# Fitting an antibody to the charged surface of YloU

This site posed the problem of covering a surface crowded with charges, which are costly to take out of water. The target was YloU, a putative alkaline shock family protein from Nonomuraea, whose strands, loops and helices presented many arginines among scattered acidic and nonpolar residues. The binder was an antibody Fv.

Target sequence: MTLPAHGVLIPAQRIPAEQRGRTRIEDRVVSSIALQAANEVEQVREVLHRRSPAARVDGDLTTIRVDVALDYPAPVRTIASEIRNHVARRVLELTGLEVAQVDVRVTSLEVRS

Starting design: VH: QVQLQESGPGLVKPSETLSLTCTVSGFVDDDDDFHWVRQAPGKGLEWLGVIQLTGTTNYNTPFTSRLTISVDTSKNQFSLKLSSVTAADTAVYYCARQTFLGDWHWGQGTLVTVSS VL: EIVLTQSPDFQSVTPKEKVTITCRASQSILLYLHWYQQKPDQSPKLLIKHVKRLESGIPSRFSGSGSGTDFTLTINSLEAEDAATYYCQQTYDSPITFGQGTKLEIK

The predicted pose of the binder on its target:
């Protein structure tokens, strides 16, 4: 299934090593929360590893992208919406950051046994 | 500072393939997305599609049979091919880079005229 | 496909006056609404992302508001250089779409 779940994938800025350390700490914390929240959604089979952190923080605003595998069959648009809403809520609750967007990419639908 | 520059022929004959290249200079992130958007003279903006550096694409539905977007990461270039063009494909074609934080950086655009 | 409808299509405005441009989405797009300025023979320029986040270098007389389906771009004290066409854009769902544009002219 190659349908984009929601929105356009938002590329991350490359940051010099010094800035990456500082920015990566904030990004890593928000990313950890976002990935955990995505994994809490019932029909999410797996939250996939990304080469870069799932979140970027800019002041009081954060932008999030998560990649997931879902159980087949699944109402992909409904589940992606549930993931988006749950992740945004959990990040706001735990960090106080305004969540500008949560892009959910469904990379595969996998058959349950 | 990322800069984008579109290049390609300004005149294409009907039924042929329109081929454009976007050259990206400056620092590029692995999570950057690259878009093609066009604007017919005097008209609004029309999104054509997007490509990730991994090669994954998503095309606007009317163009799925005619459009190919590709990337050459070794040259920091991505390209557009639009087959079977007609006069309706006459437009200014823009490439654009979208960052993870939601910024969009646009090229200057290149006019492509489809005419005999 | 998410349709963005701008209002008005055209507005002629006296310098120093307040200008309001609206954008209505055919379904909720949360905060995935962005505003662009385009001058003749130029590429679009991002003014505001995510409804209200002003881009670096954009004058503070520009502001954005709204949520869900109804969004507004405001120019609080119009300058001559603000004569342009303005577009809203949504990035909530594919395909990415733009409003039809609002042309501002100076009286």
């Amino acid at each position: 299934m190659t349908l984009p779940a929601h929105g356009v994938l938002i590329p991350a800025q490359r940051i010099p090593a010094e800035q990456r350390g500082r920015t990566r700490i904030e990004d890593r914390v928000v990313s950890s929360i976002a990935l955990q929240a995505a994994n809490e959604v019932e029909q999410v089979r797996e939250v996939l590893h990304r080469r870069s952190p799932a979140a970027r923080v800019d002041g009081d605003l954060t932008t999030i992208r998560v990649d997931v595998a879902l159980d087949y069959p699944a109402p992909v648009r409904t589940i992606a919406s549930e993931i988006r809403n749950h992740v945004a809520r959990r990040v706001l609750e735990l960090t106080g950051l305004e969540v500008a967007q949560v892009d959910v990419r469904v990379t595969s639908l996998e058959v349950r046994s | 500072q990322v800069q984008l520059q579109e290049s390609g022929p300004g005149l294409v004959k009907p039924s042929e393939t329109l081929s454009l290249t976007c050259t990206v200079s400056g620092f590029v992130d692995d999570d950057d997305d690259f878009h093609w958007v066009r604007q017919a003279p005097g008209k609004g903006l029309e999104w054509l599609g997007v490509i990730q550096l991994t090669g994954t694409t998503n095309y606007n539905t009317p163009f799925t049979s005619r459009l190919t977007i590709s990337v050459d990461t070794s040259k920091n270039q991505f390209s557009l091919k639009l087959s079977s063009v007609t006069a309706a494909d006459t437009a200014v074609y823009y490439c654009a880079r979208q960052t993870f934080l939601g910024d969009w950086h646009w090229g200057q655009g290149t006019l492509v005229t489809v005419s005999s | 496909e998410i349709v963005l409808t701008q209002s008005p299509d055209f507005q002629s405005v006296t310098p120093k006056e307040k200008v309001t441009i609206t954008c209505r989405a055919s379904q909720s797009i949360l905060l995935y609404l962005h505003w662009y300025q385009q001058k003749p023979d130029q590429s679009p320029k991002l003014l505001i992302k995510h409804v209200k986040r002003l881009e670096s270098g954009i004058p503070s007389r520009f502001s954005g508001s709204g949520s869900g389906t109804d969004f507004t771009l405001t120019i609080n004290s119009l300058e001559a250089e603000d004569a342009a066409t303005y577009y809203c854009q949504q990035t909530y769902d594919s395909p990415i779409t733009f409003g039809q544009g609002t042309k501002l002219e100076i009286k």

All structures and binding outcomes here were computed predictions, not measurements. H: and L: mark the binder's heavy and light chains, target residues carry no prefix, and numbering runs sequentially along each chain. Each round altered the template, meaning the best design so far.

## Round 1: H:T99Q/L:I96L

The calculation disfavored H:T99Q/L:I96L. H:T99 in CDR-H3 had rested against Q13, while L:I96 in CDR-L3 had no stable partner. The variant could not be placed reliably on the target, leaving the cause unclear.

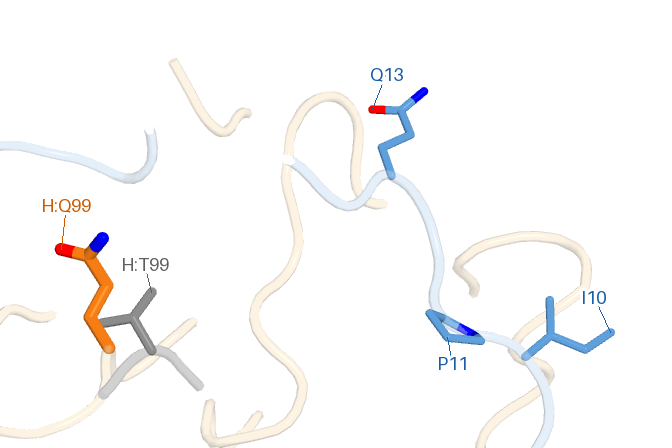
H:T99Q near I10, P11 and Q13, with the old side chain gray, the new one orange and target residues blue. In every panel, a dashed line is a polar contact in that particular model; the text counts only contacts that most of the models share.

## Round 2: H:D30E/H:N58Y

H:D30E/H:N58Y was predicted to be roughly neutral, so the start remained the template. In CDR-H1, H:D30 had formed salt bridges with R14 and R51. In a shifted pose, the longer glutamate lay against R51 and hydrogen-bonded to the S52 backbone. H:58 made no lasting contact either way.

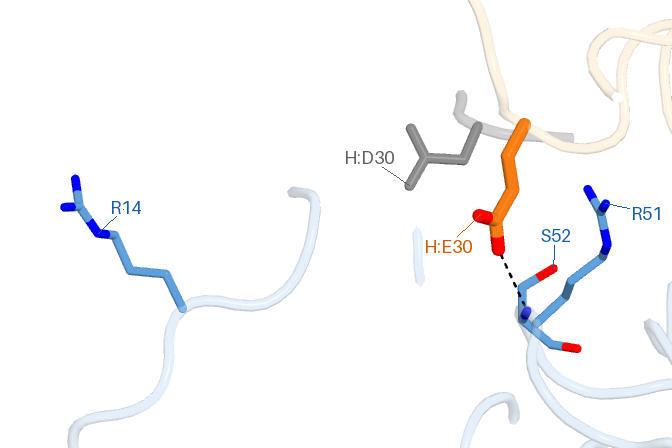
H:D30E with R14, R51 and S52.

## Round 3: H:D29Y/L:S94L

Predicted affinity fell sharply with H:D29Y/L:S94L. H:D29 had leaned on R14 and hydrogen-bonded to its backbone, whereas L:S94 only grazed G7. No dependable pose emerged. Replacing a small acid with a ring beside arginine may have hurt, but the swaps were not separated.

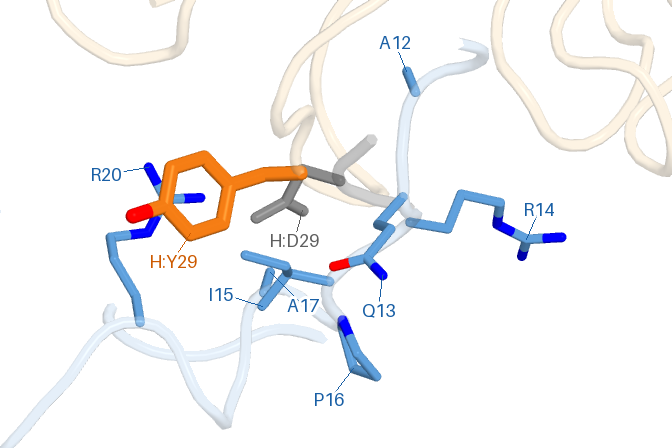
H:D29Y beside target residues A12 to A17 and R20.

## Round 4: L:L30M/L:L31M

L:L30M/L:L31M was predicted to improve binding and became the template. In CDR-L1, L:M31 settled against E98 and A100, which leucine had only brushed, and L:M30 came just within reach of R84, N85 and A88. Unbranched, flexible methionine perhaps fitted more easily. The pose also moved, adding hydrogen bonds from CDR-L3 to S81 and R77.

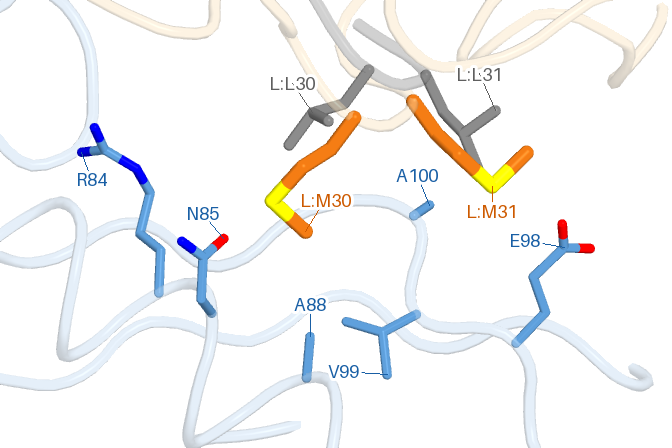
L:L30M/L:L31M with R84, N85, A88 and E98 to A100.

## Round 5: H:N58D/H:Q98H

The predicted effect of H:N58D/H:Q98H was strongly negative. H:N58 in CDR-H2 had no regular partner, and H:Q98 in CDR-H3 only skimmed Q101. With no reliable pose for the variant, these sparse contacts did not explain the drop.

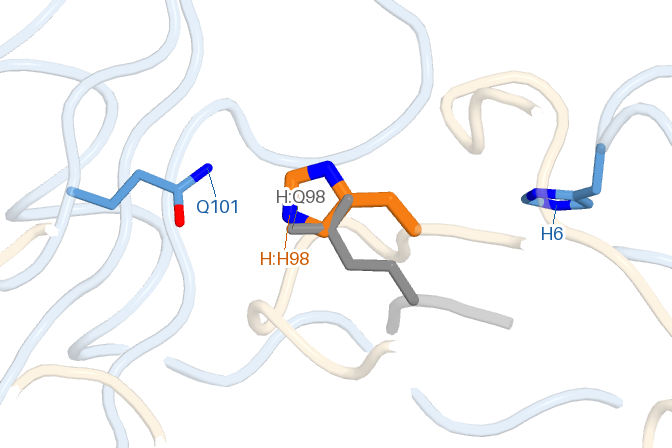
H:Q98H with target residues H6 and Q101.

## Round 6: H:T54V/L:Y32R

H:T54V/L:Y32R was predicted to be harmful. L:Y32 had covered Q101 and V102 and hydrogen-bonded to the V102 backbone. Arginine kept the Q101 contact and paired with D103, but gave up V102 as the pose shifted. H:54 stayed disengaged. A new salt bridge was thus no guarantee of a gain.

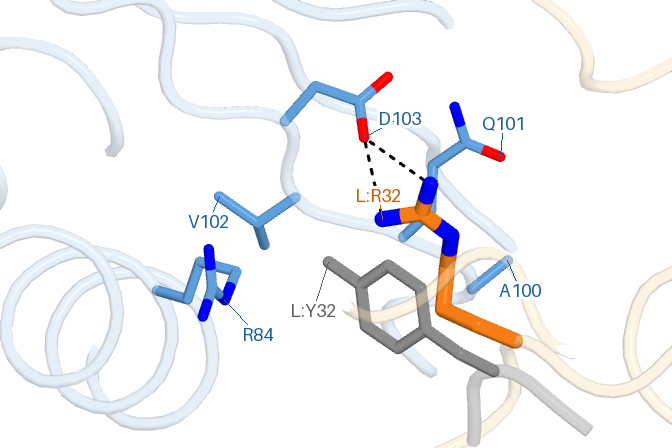
L:Y32R with R84 and A100 to D103.

## Round 7: L:Y32V

With L:Y32V alone, predicted affinity rose, giving a new template. Valine also kept Q101 and lost V102, while the binder shifted and L:T91 gained a hydrogen bond to Q101. A compact side chain may have let the neighboring loop seat better than tyrosine or arginine allowed.

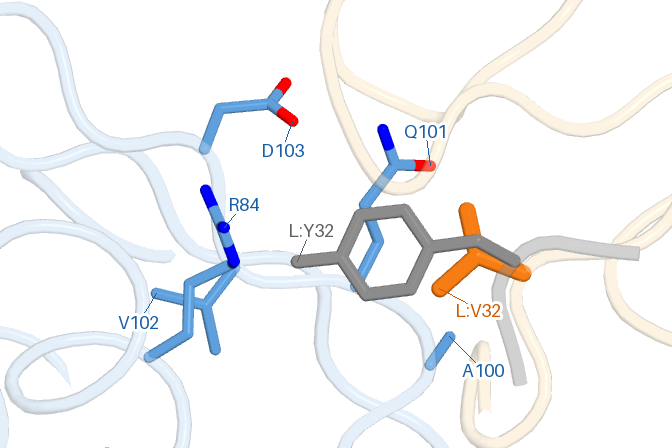
L:Y32V with R84 and A100 to D103.

## Round 8: H:D29E/L:V32L

H:D29E/L:V32L was heavily disfavored by the calculation. In the template, H:D29 paired with R56 and L:V32 touched Q101; the variant had no trustworthy pose. Each swap added just one carbon, suggesting tight geometry at one or both positions.

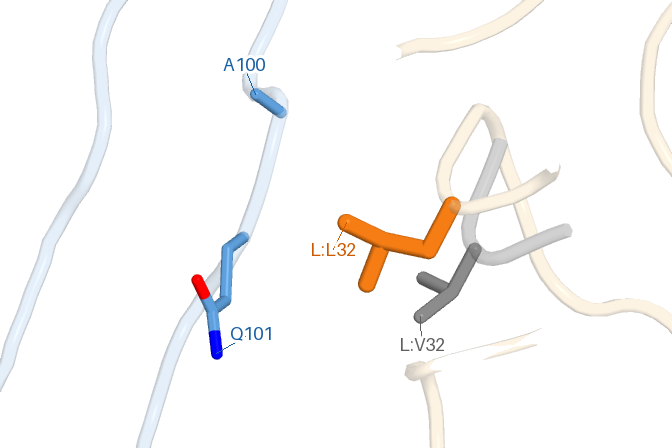
L:V32L with A100 and Q101.

## Round 9: H:D30E/L:H50I

H:D30E/L:H50I was predicted to impair binding severely, and its placement was uncertain. H:D30 had paired with R51, while L:H50 in CDR-L2 lay on A100 and hydrogen-bonded to Q101. Isoleucine's side chain cannot make that bond. Since H:D30E had been tolerated in round 2, albeit in another background, losing histidine was the likelier cause.

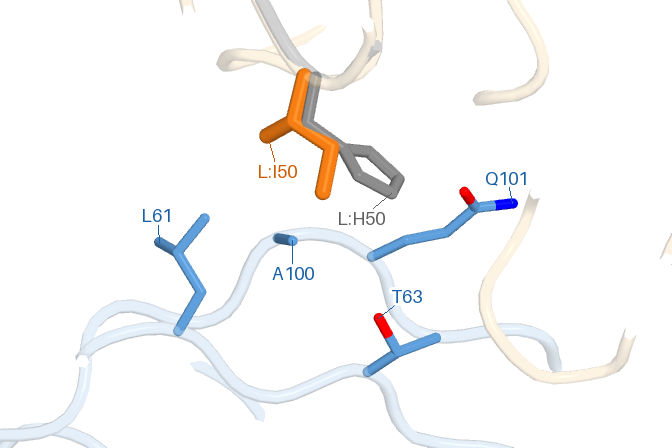
L:H50I overlaid on the template's pose, with L61, T63, A100 and Q101.

## Round 10: H:D29E/H:D33G

Predicted affinity fell steeply for H:D29E/H:D33G. Glutamate preserved the salt bridge to R56, but glycine removed the one from H:D33 to R65, and contacts with R105 and Q101 were lost as the pose moved. The missing charge or a looser CDR-H1 could have been responsible, although H:D29E, also present in round 8, remained suspect.

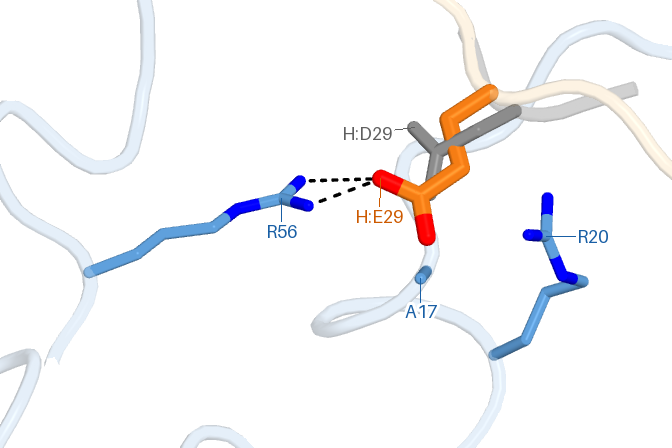
H:D29E with A17, R20 and R56, the template overlaid on the new pose.

## Round 11: H:Q52E/L:E55M

The calculation favored H:Q52E/L:E55M, and both swaps were carried forward. In CDR-H2, neutral H:Q52 had simply rested on R105, whereas the similarly sized glutamate formed a salt bridge with it. That offered a plausible explanation, as L:55 had no persistent contact before or after. However, the pose changed too, with L:R53 exchanging D58 for E98, so the credit could not be assigned.

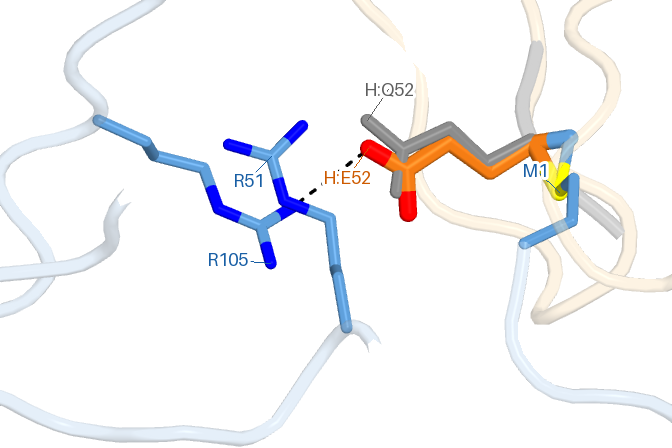
H:Q52E with M1, R51 and R105, the previous template overlaid on the new pose.

## Round 12: H:D30Y/L:R53I

H:D30Y/L:R53I had a negative predicted effect. Tyrosine reached R51 and S52, where H:D30 by then had no stable partner. L:I53 retained the contact with L61 but lost arginine's salt bridges to D60 and E98, which probably outweighed the added packing.

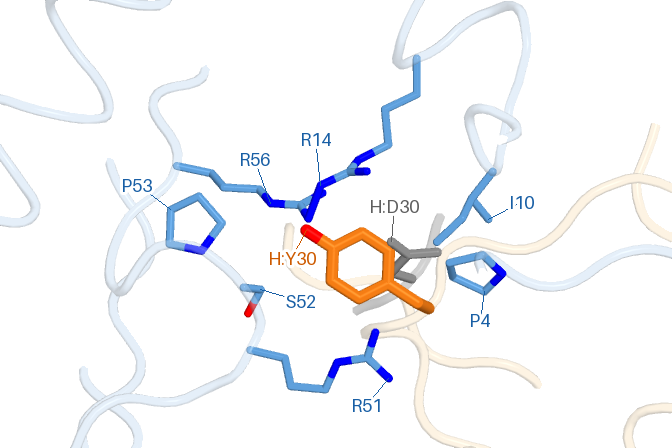
H:D30Y with nearby target residues including R14, R51, S52 and R56.

## Round 13: H:G26M/H:D33Y

H:G26M/H:D33Y was predicted to impair binding. H:26 engaged the target in neither form, while tyrosine at H:33 lay against R65 in place of the salt bridge. Together with round 10, this suggested that R65 was better served by an opposing charge.

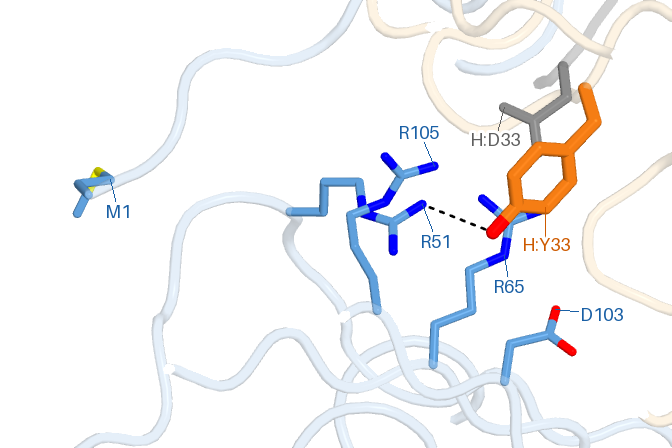
H:D33Y with M1, R51, R65, D103 and R105.

## Round 14: H:L101K/L:D93T

The calculation strongly disfavored H:L101K/L:D93T. Lysine touched R56 and D58 as leucine had, but brought positive charge beside an arginine. In CDR-L3, threonine lost the salt bridges from L:D93 to R77 and R84. Both swaps made the binder more positive, plausibly a poor match for this surface.

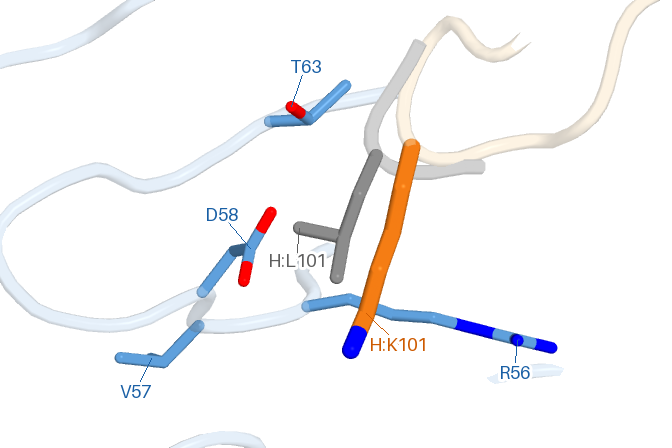
H:L101K with R56, V57, D58 and T63.

## Round 15: L:M30G/L:Y92F

L:M30G/L:Y92F was predicted to be helpful and was kept. Glycine gave up faint contacts with N85 and A88, while phenylalanine lay on R84 as tyrosine had, suggesting that the hydroxyl was dispensable. Framework residue H:N76 gained a hydrogen bond to the A12 backbone. The local contacts did not explain the improvement.

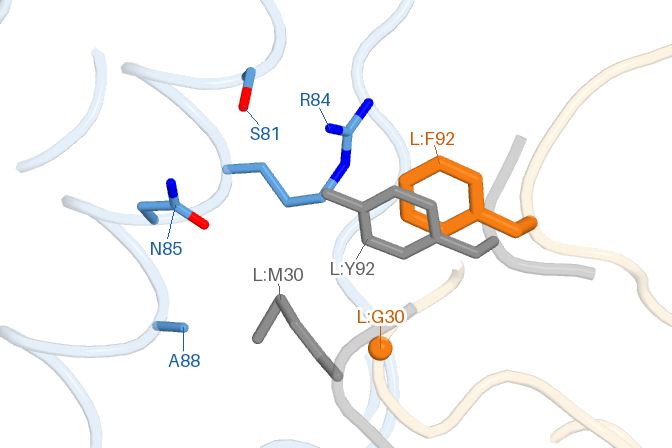
L:M30G/L:Y92F with S81, R84, N85 and A88.

## The best design and what the target wanted

The round 15 variant was the best overall, and the calculation strongly favored it over the start. It carried H:Q52E/L:L30G/L:L31M/L:Y32V/L:E55M/L:Y92F.

Final design: VH: QVQLQESGPGLVKPSETLSLTCTVSGFVDDDDDFHWVRQAPGKGLEWLGVIELTGTTNYNTPFTSRLTISVDTSKNQFSLKLSSVTAADTAVYYCARQTFLGDWHWGQGTLVTVSS VL: EIVLTQSPDFQSVTPKEKVTITCRASQSIGMVLHWYQQKPDQSPKLLIKHVKRLMSGIPSRFSGSGSGTDFTLTINSLEAEDAATYYCQQTFDSPITFGQGTKLEIK

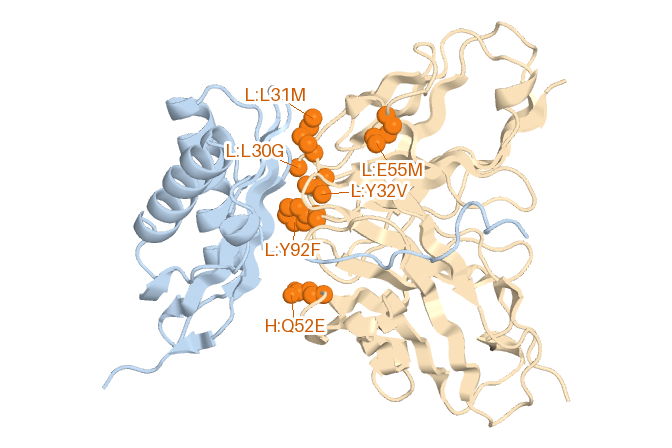
The final complex, with the target pale blue, the binder pale orange and side chains that differ from the start as orange spheres.

The predictions favored a nonpolar center surrounded by matched charges. H:F100, never varied, lay across A54 to R56 and T63 to R65, with H:L101 alongside. Acids met the target's arginines: H:D29 with R20, H:D31 with R56, H:D33 with R65, H:E52 with R105 and L:D93 with R77. The acidic patch took the opposite charge, with L:K52 at E98 and L:R53 at both D60 and E98. Near Q101, the favored design offered a small valine at L:32 and a hydrogen-bonding histidine at L:50, while an aromatic ring at L:92 covered R84.

The calculation disfavored variants that removed the charge at H:29, H:33, L:53 or L:93, put lysine at H:101, replaced L:H50 with isoleucine, or carried something larger than valine at L:32. Most of these warnings came from paired swaps, and only the preference for valine over tyrosine at L:32 was tested alone.